Substitutions in a nanobody against a DUF192 protein

The target is a DUF192 domain-containing protein: MARRRWRDGRGTLGVPGGTGARGTTVPLEIAASYRARTRGLLGRTSLDGAMLLSPANSVHTFGMRIPIDVAYLDRRLTVLSVRTMRPGRLGLPRPRARHVLEAEAGAMAGWGVRAGVRVELTANG

The starting binder is a nanobody, numbered sequentially along its chain: QLQLVESGGGLVQAGGSMRLSCAASRNADYLYVGWHRQAPGKQRELVAKILDGRISYADSVKGRFTISRDNTKNTVYLQMNSLKVEDTAVYYCAAAIVGARLAYWGQGTQVTVSS

In silico complex, binder last:
Amino acid sequence: MARRRWRDGRGTLGVPGGTGARGTTVPLEIAASYRARTRGLLGRTSLDGAMLLSPANSVHTFGMRIPIDVAYLDRRLTVLSVRTMRPGRLGLPRPRARHVLEAEAGAMAGWGVRAGVRVELTANG
Amino acid sequence: QLQLVESGGGLVQAGGSMRLSCAASRNADYLYVGWHRQAPGKQRELVAKILDGRISYADSVKGRFTISRDNTKNTVYLQMNSLKVEDTAVYYCAAAIVGARLAYWGQGTQVTVSS
């Protein structure tokens, strides 16, 4: 079984057992290249859905225009923690984190993304 | 990928001085370089930073600690004078590069101040 290889592009974030009883599906942008991972949401004023930064274990919000939600995922895509970060902040590292999801502030809670939840990430390929 | 390695920690008597170094694995246009510390049972706290060229310090270290950088060596320093027992902690270097979203952290160096 081949290891999943992320590439820059679009995809889907699946959140099990969400408000709709069958889970929630959210548009996903995938930032896997070094260039895309370093850019992230920098300079944006809005995001439709979520952005995946992978691999990543810490982010900062210097130069950001809006507050964001940050979810830290382990290698099995289980949420370790979710934080809302205001602009101009340095994120603490999460040793077990292998991926970071970013979204507009408040969105993670609305989707049911919280510690202990295992999410699905699917690339449109 | 950028790597940060702290050095210079160890045991020192109260009232003494110590200089920490943070060596970066490559040159870059750094937006943020800083020192943070974590004492046993406490949360990690900012000690000193250079953010977009502006230096600032935590109140508890003002007048005693000085942050500086040597761009030719890709190294950030923390000069710590008049050390107190409450300065005992693991000290971590952190950095962020202009135009990038990842935050980088070193593994830490222990500073122990004995009375």
């Amino acid at each position: 079984m081949a290891r999943r290889r992320w590439r820059d592009g679009r995809g889907t974030l699946g959140v099990p057992g969400g408000t709709g009883a069958r889970g929630t599906t959210v548009p996903l942008e995938i930032a896997a290249s070094y260039r895309a991972r370093t850019r992230g949401l920098l300079g944006r004023t809005s995001l439709d859905g979520a952005m995946l930064l992978s691999p990543a274990n810490s982010v900062h919000t210097f130069g950001m225009r809006i507050p964001i939600d940050v979810a830290y995922l382990d290698r099995r895509l289980t949420v370790l923690s979710v934080r809302t970060m205001r602009p101009g902040r340095l994120g603490l590292p999460r040793p077990r984190a292998r991926h970071v999801l970013e979204a507009e502030a408040g969105a993670m809670a609305g989707w049911g993304v919280r510690a202990g939840v295992r999410v699905e990430l699917t690339a449109n390929g | 990928q950028l790597q940060l390695v702290e050095s210079g920690g160890g045991l020192v008597q109260a009232g003494g001085s110590m200089r920490l170094s943070c060596a970066a694995s490559r040159n870059a246009d750094y937006l943020y370089v800083g020192w943070h510390r974590q004492a046993p049972g406490k949360q990690r706290e900012l000690v000193a930073k250079i953010l977009d060229g502006r230096i600032s310090y935590a109140d508890s270290v003002k007048g005693r600690f000085t942050i500086s950088r040597d761009n030719t060596k890709n190294t950030v320093y923390l000069q710590m004078n008049s050390l107190k027992v409450e300065d005992t902690a693991v000290y971590y270097c952190a950095a962020a590069i202009v135009g990038a979203r990842l935050a980088y952290w070193g593994q830490g160096t222990q500073v122990t101040v004995s009375s």

All structures and outcomes here come from computation, and none has been measured in the laboratory.

What happens when the binder's CDR3 loop takes A96T, G99L, R101T and L102S together? The modelled interaction gets weaker. Binder R101 forms a salt bridge with target E102 and lies against target M64. The short, neutral threonine gives up both, while gaining contacts with target R37, G40 and L42. Binder T96 and L99 also make new contacts, so losing the long side chain at 101 may outweigh these gains, though no substitution is tested alone. The starting design remains the baseline.

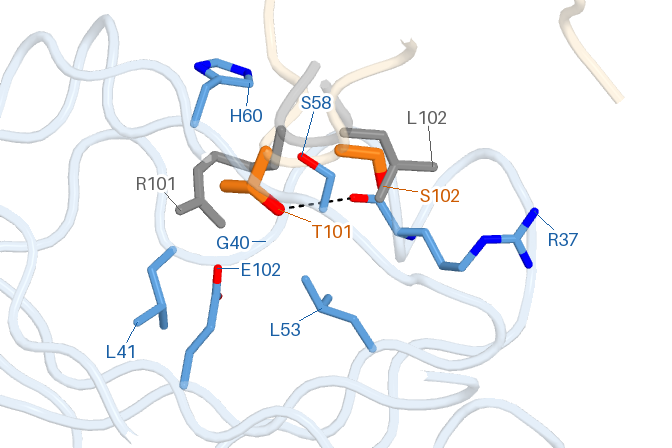
Binder R101T and L102S near target R37, G40, H60 and E102, with old side chains gray, new ones orange and target residues blue. These views use one predicted model apiece and draw its polar contacts as dashes; a bond that most other predictions lack is treated as absent in the text.

How does the baseline respond to L102I and A103H? This variant is expected to be a much weaker binder, and it cannot be placed reliably on the target. In the baseline, binder A103 sits against target S58 and V59, with a backbone hydrogen bond to S58. A histidine ring may be too bulky for such a close approach.

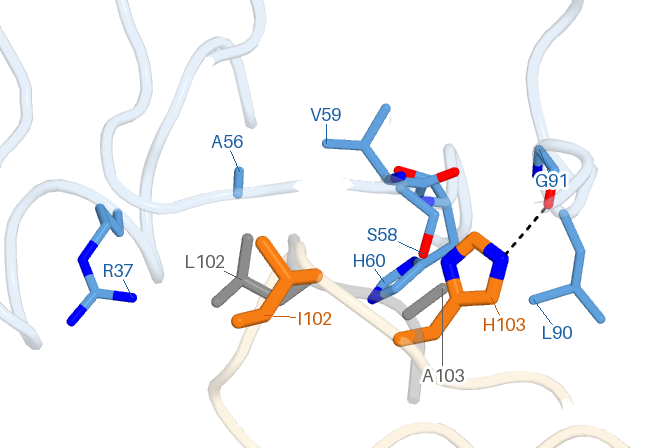
Binder A103H and L102I beside target R37, S58, V59 and H60.

What about L51K, A96V, A100Y and R101Q? Together they are predicted to be helpful, and this variant becomes the baseline. Binder Q101 keeps the backbone hydrogen bonds to target T38 and H60 and replaces the salt bridge to target E102 with a hydrogen bond. It leaves target M64 to settle against G40, L41 and L42, bonding to the L41 backbone. An amide, which can both donate and accept hydrogen bonds, plausibly suits this loop. Binder V96 also adds contact with target F62, while K51 and Y100 keep their predecessors' partners, so the credit belongs to the set.

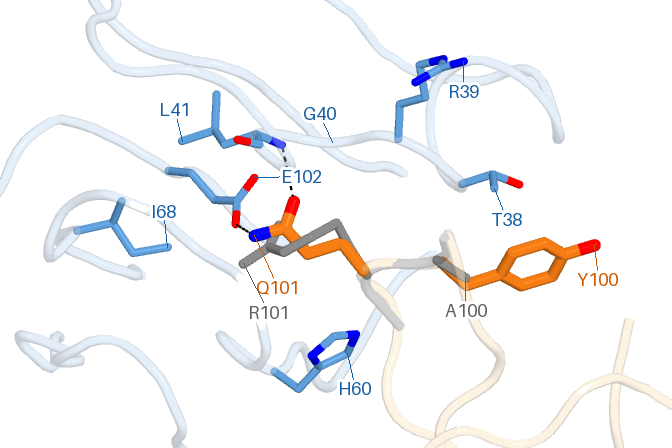
Binder R101Q and A100Y among target T38, G40, L41, H60 and E102.

Where do Y32F, A94S, V96I and G99S take this baseline? The modelled interaction gets much weaker. Binder Y32 in CDR1 touches both target F62 and L90, whereas phenylalanine keeps only L90. The larger binder I96 now reaches L90 too, which may disturb the fit around this hydrophobic patch. Both serines only graze the target, as their predecessors do, and the contacts do not fully explain so large a drop.

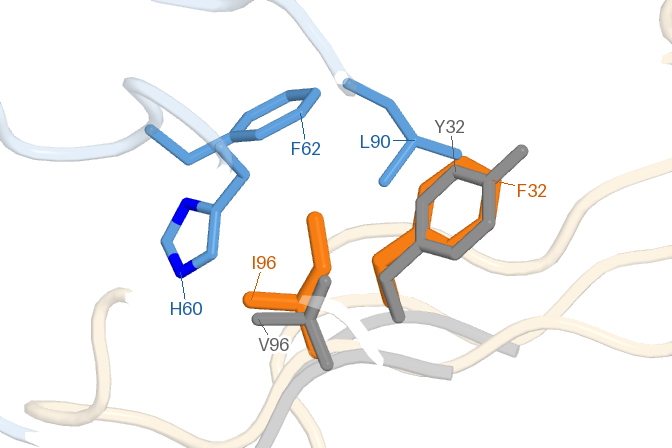
Binder V96I and Y32F with target H60, F62 and L90.

What does A103I do by itself? It is predicted to be harmful. Isoleucine keeps alanine's contacts with target S58 and V59 and extends to H60, L90 and G91. However, the backbone hydrogen bond to S58 disappears, as does the bond from binder W105 to the target G91 backbone. New hydrogen bonds from binder Y104 to target Y34 and from binder W105 to target S58 apparently do not compensate. A larger side chain can touch more of the target while spoiling the pairing of backbones.

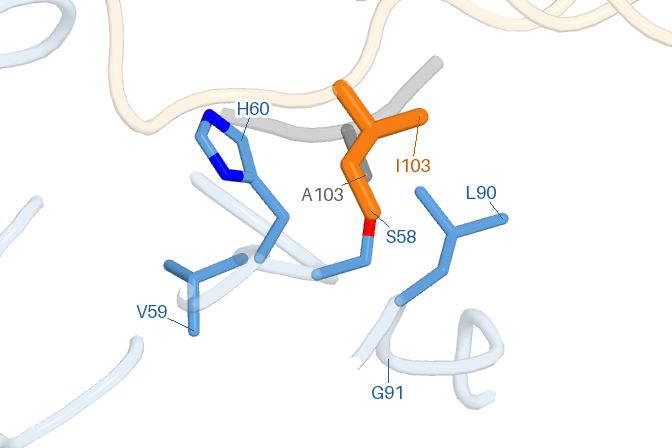
Binder A103I amid target S58, V59, H60, L90 and G91.

How does a variant with K51E, Y100F, L102P and A103T fare? It is expected to be a far weaker binder. No dependable bound structure emerges, so any explanation is tentative. Proline replaces a leucine that rests on target R37, and it constrains the backbone between binder residues 101 and 103, both of which hydrogen-bond to the target's backbone. The branched threonine and the charge reversal at binder 51 could also contribute.

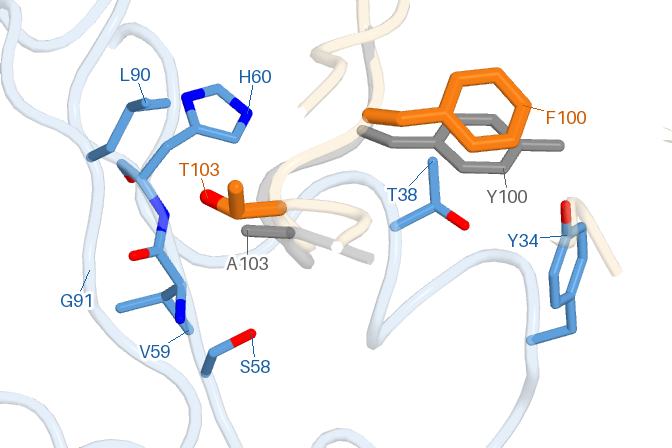
Binder A103T and Y100F near target T38, S58, V59 and H60.

What follows from V96D, G99Q, Y100L and A103H? The combination is predicted to be very harmful, leaving the binder's placement uncertain. Aspartate puts a charge where binder V96 meets the rings of target H60 and F62, and burying a charge is usually costly. Histidine may again crowd binder position 103, although the effects cannot be separated.

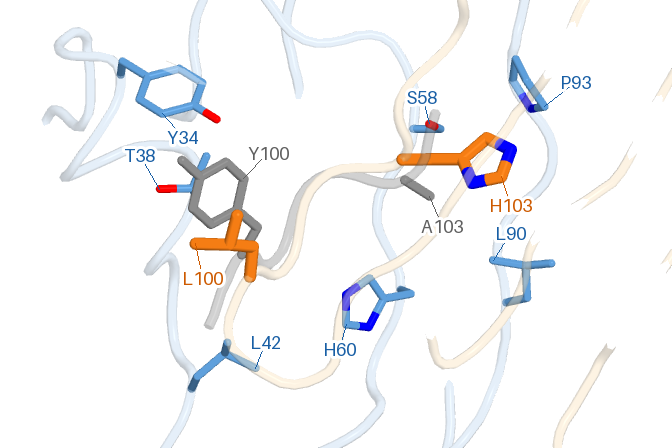
Binder A103H and Y100L with target T38, S58, H60 and L90.

And if the only substitution is A103G? The modelled interaction gets weaker. Glycine preserves the backbone hydrogen bond to target S58 but has no methyl group to rest against S58 and V59, and it may loosen the loop. Taken with the isoleucine result, this suggests that alanine fills the space while still letting the backbones meet.

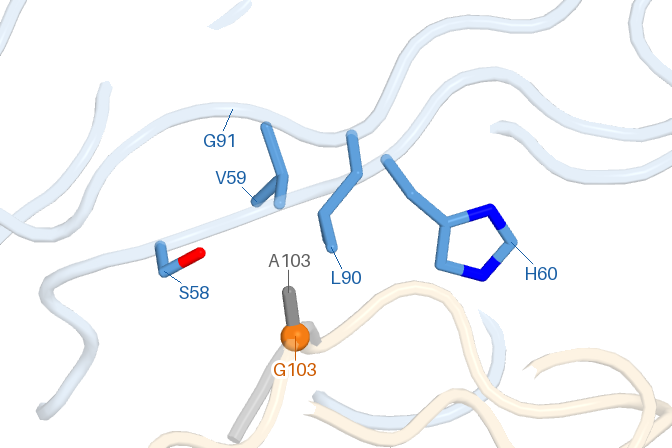
Binder A103G next to target S58, V59 and H60.

What is the effect of V96S? This variant is expected to be a weaker binder. Valine touches target H60 and F62, while serine keeps only H60. A polar hydroxyl is probably a poor partner for the nonpolar F62 ring.

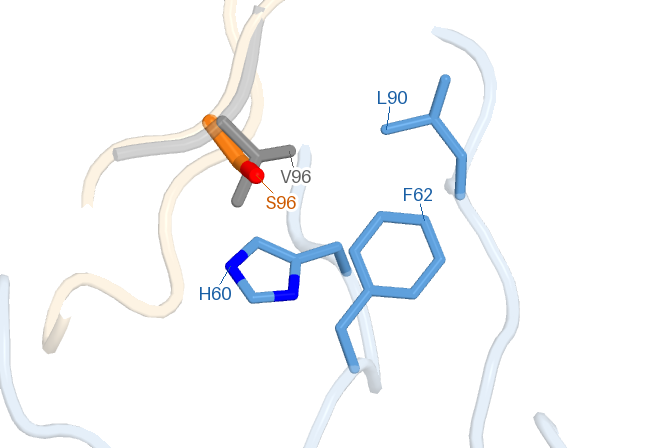
Binder V96S with target H60, F62 and L90.

How do V96Y, Y100I, Q101L and L102M work out together? They are predicted to be very harmful, and the model finds no convincing way to seat the binder. Leucine cannot make the side-chain hydrogen bonds that link binder Q101 to target E102 and the L41 backbone. Tyrosine at binder 96 may also be too large for the space beside target H60 and F62.

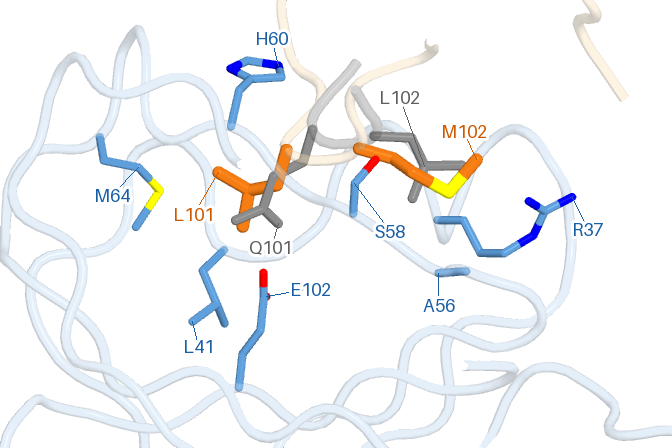
Binder Q101L and L102M near target R37, L41, H60 and E102.

What comes of A28P, V33M, K51L and Y100G? The set is predicted to be harmless but brings no clear gain, so the baseline stays. Binder positions 28 and 33 have no lasting contact with the target, and leucine at 51 touches target F62 as lysine does. Glycine at binder 100 loses the packing against target T38 but keeps the backbone hydrogen bond to target H60, which suggests that a large side chain is dispensable here.

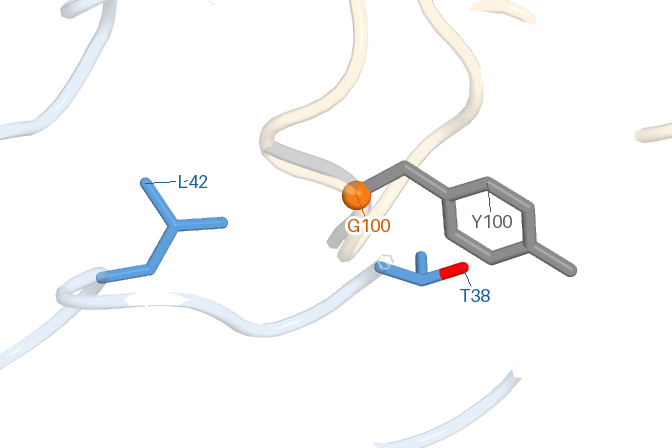
Binder Y100G beside target T38 and L42.

Does K51W, in CDR2, change the picture? The modelled interaction gets weaker. Both lysine and tryptophan lie against target F62, so the contacts do not explain the loss. Placing one aromatic ring beside another is no guarantee of a better fit.

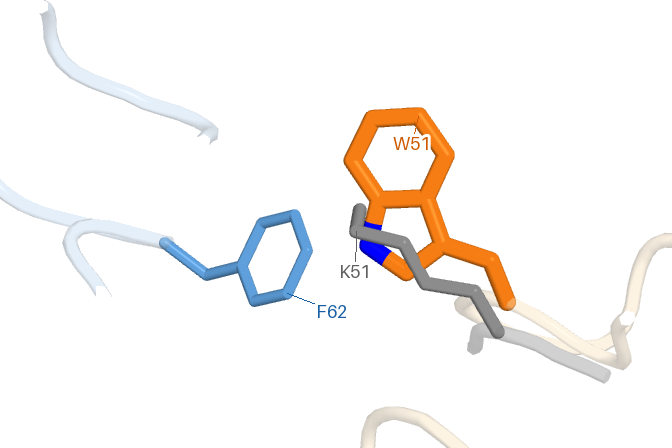
Binder K51W beside target F62.

What happens with Y32W and L102D? The variant is expected to be a much weaker binder. Tryptophan keeps tyrosine's contacts with target F62 and L90. Aspartate, however, only brushes target R37, against which leucine rests, and it forms no salt bridge despite their opposite charges. Binder Q101 also loses touch with target G40. Nonpolar packing along the arginine may matter more than charge here, though tryptophan's bulk could share the blame.

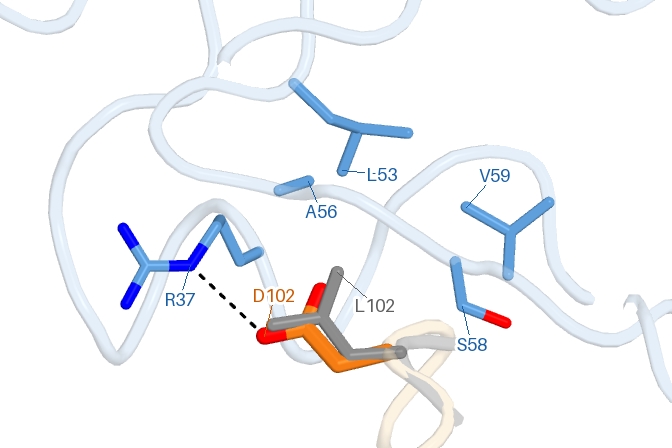
Binder L102D near target R37, A56 and S58.

How does the pair L31Q and Q101Y turn out? It is predicted to be very harmful. Binder Y101 still hydrogen-bonds to target T38, H60 and E102 and adds contacts with R39, L53 and V59, but it loses both the packing and the hydrogen bond with target L41. Binder Q31 still touches target F62, though with a more polar side chain. Either change could account for the loss.

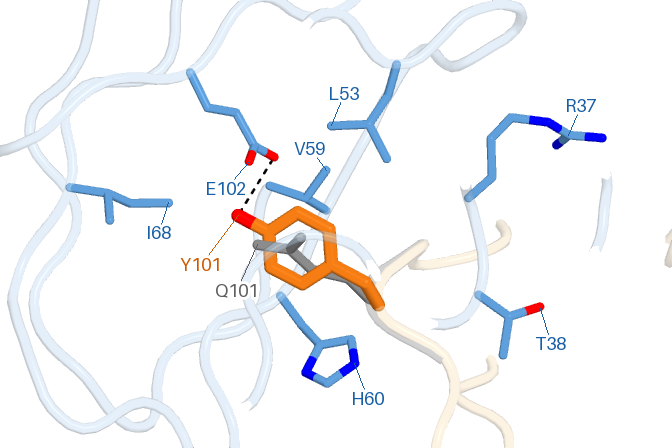
Binder Q101Y among target T38, L53, V59, H60 and E102.

What do V33L and Y100N bring? The modelled interaction gets stronger, and both substitutions enter the baseline. Binder N100 touches target T38 and keeps the backbone hydrogen bond to target H60, just as tyrosine does, while binder L33 makes no consistent target contact. The contacts therefore leave the gain unexplained, and neither substitution can be credited alone.

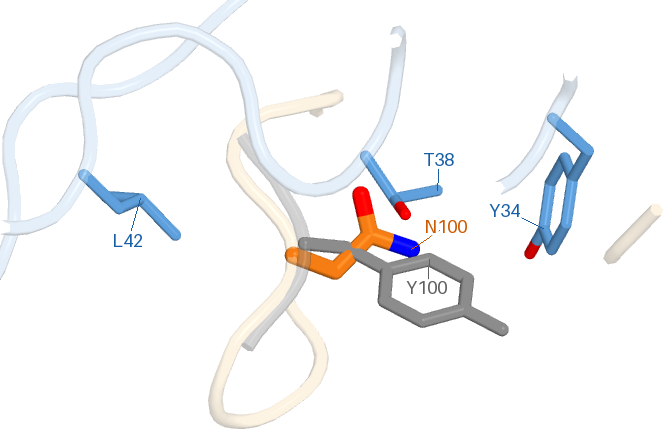
Binder Y100N with target Y34, T38 and L42.

What does V96A do in this setting? It is predicted to be helpful and is carried forward. Alanine, the original residue, touches both target H60 and F62 here, as valine does. Since serine is similarly small yet fares worse than valine, the position seems to prefer a side chain that is both compact and nonpolar.

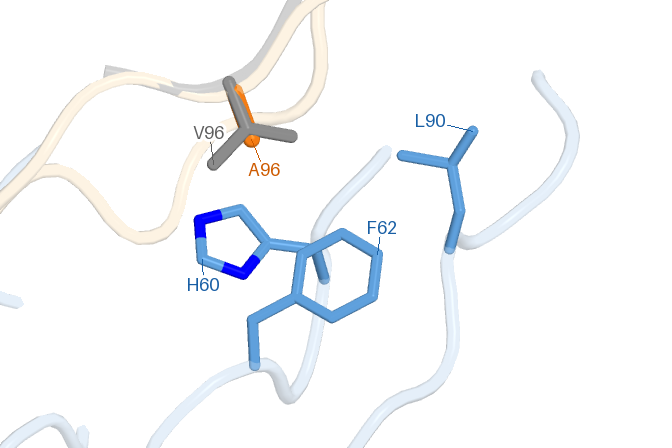
Binder V96A with target H60, F62 and L90.

The best design overall carries V33L, L51K, A100N and R101Q and is expected to be a much stronger binder than the start: QLQLVESGGGLVQAGGSMRLSCAASRNADYLYLGWHRQAPGKQRELVAKIKDGRISYADSVKGRFTISRDNTKNTVYLQMNSLKVEDTAVYYCAAAIVGNQLAYWGQGTQVTVSS

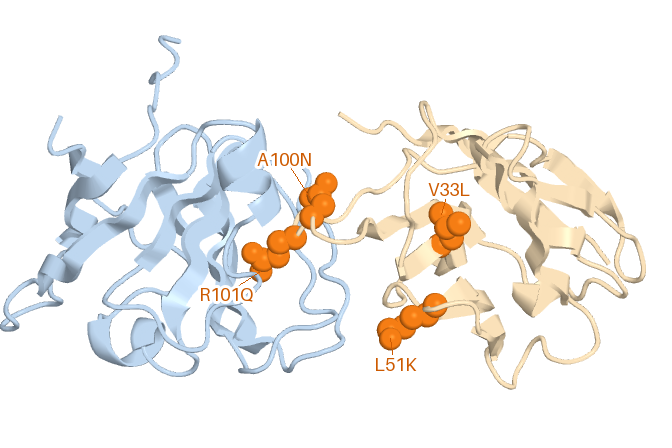
The whole final complex, with the target pale blue, the binder pale orange and side chains that differ from the start as orange spheres.

Against this target, the predictions favor a CDR3 whose backbone hydrogen-bonds to target T38, S58 and H60 through binder positions 100, 101 and 103. Glutamine is the favored residue at binder 101, where it reaches target E102 and the L41 backbone. Binder 102 does best as leucine against target R37 and T38, and binder 96 and 103 as alanine. Binder 100 appears more forgiving, with asparagine in the best design. Around this loop, binder L31, Y32 and K51 gather at target F62, while framework W105 covers target L90, L92 and P93 and framework R44 also meets L92.

The predictions disfavor isoleucine or glycine at binder 103, serine at 96 and tryptophan at 51. Less directly, the combined variants argue against bulk or charge at binder 96, threonine, leucine or tyrosine at 101, and proline or aspartate at 102. Above all, they favor side chains that fit snugly and preserve the backbone hydrogen bonds, even where larger ones would touch more of the target.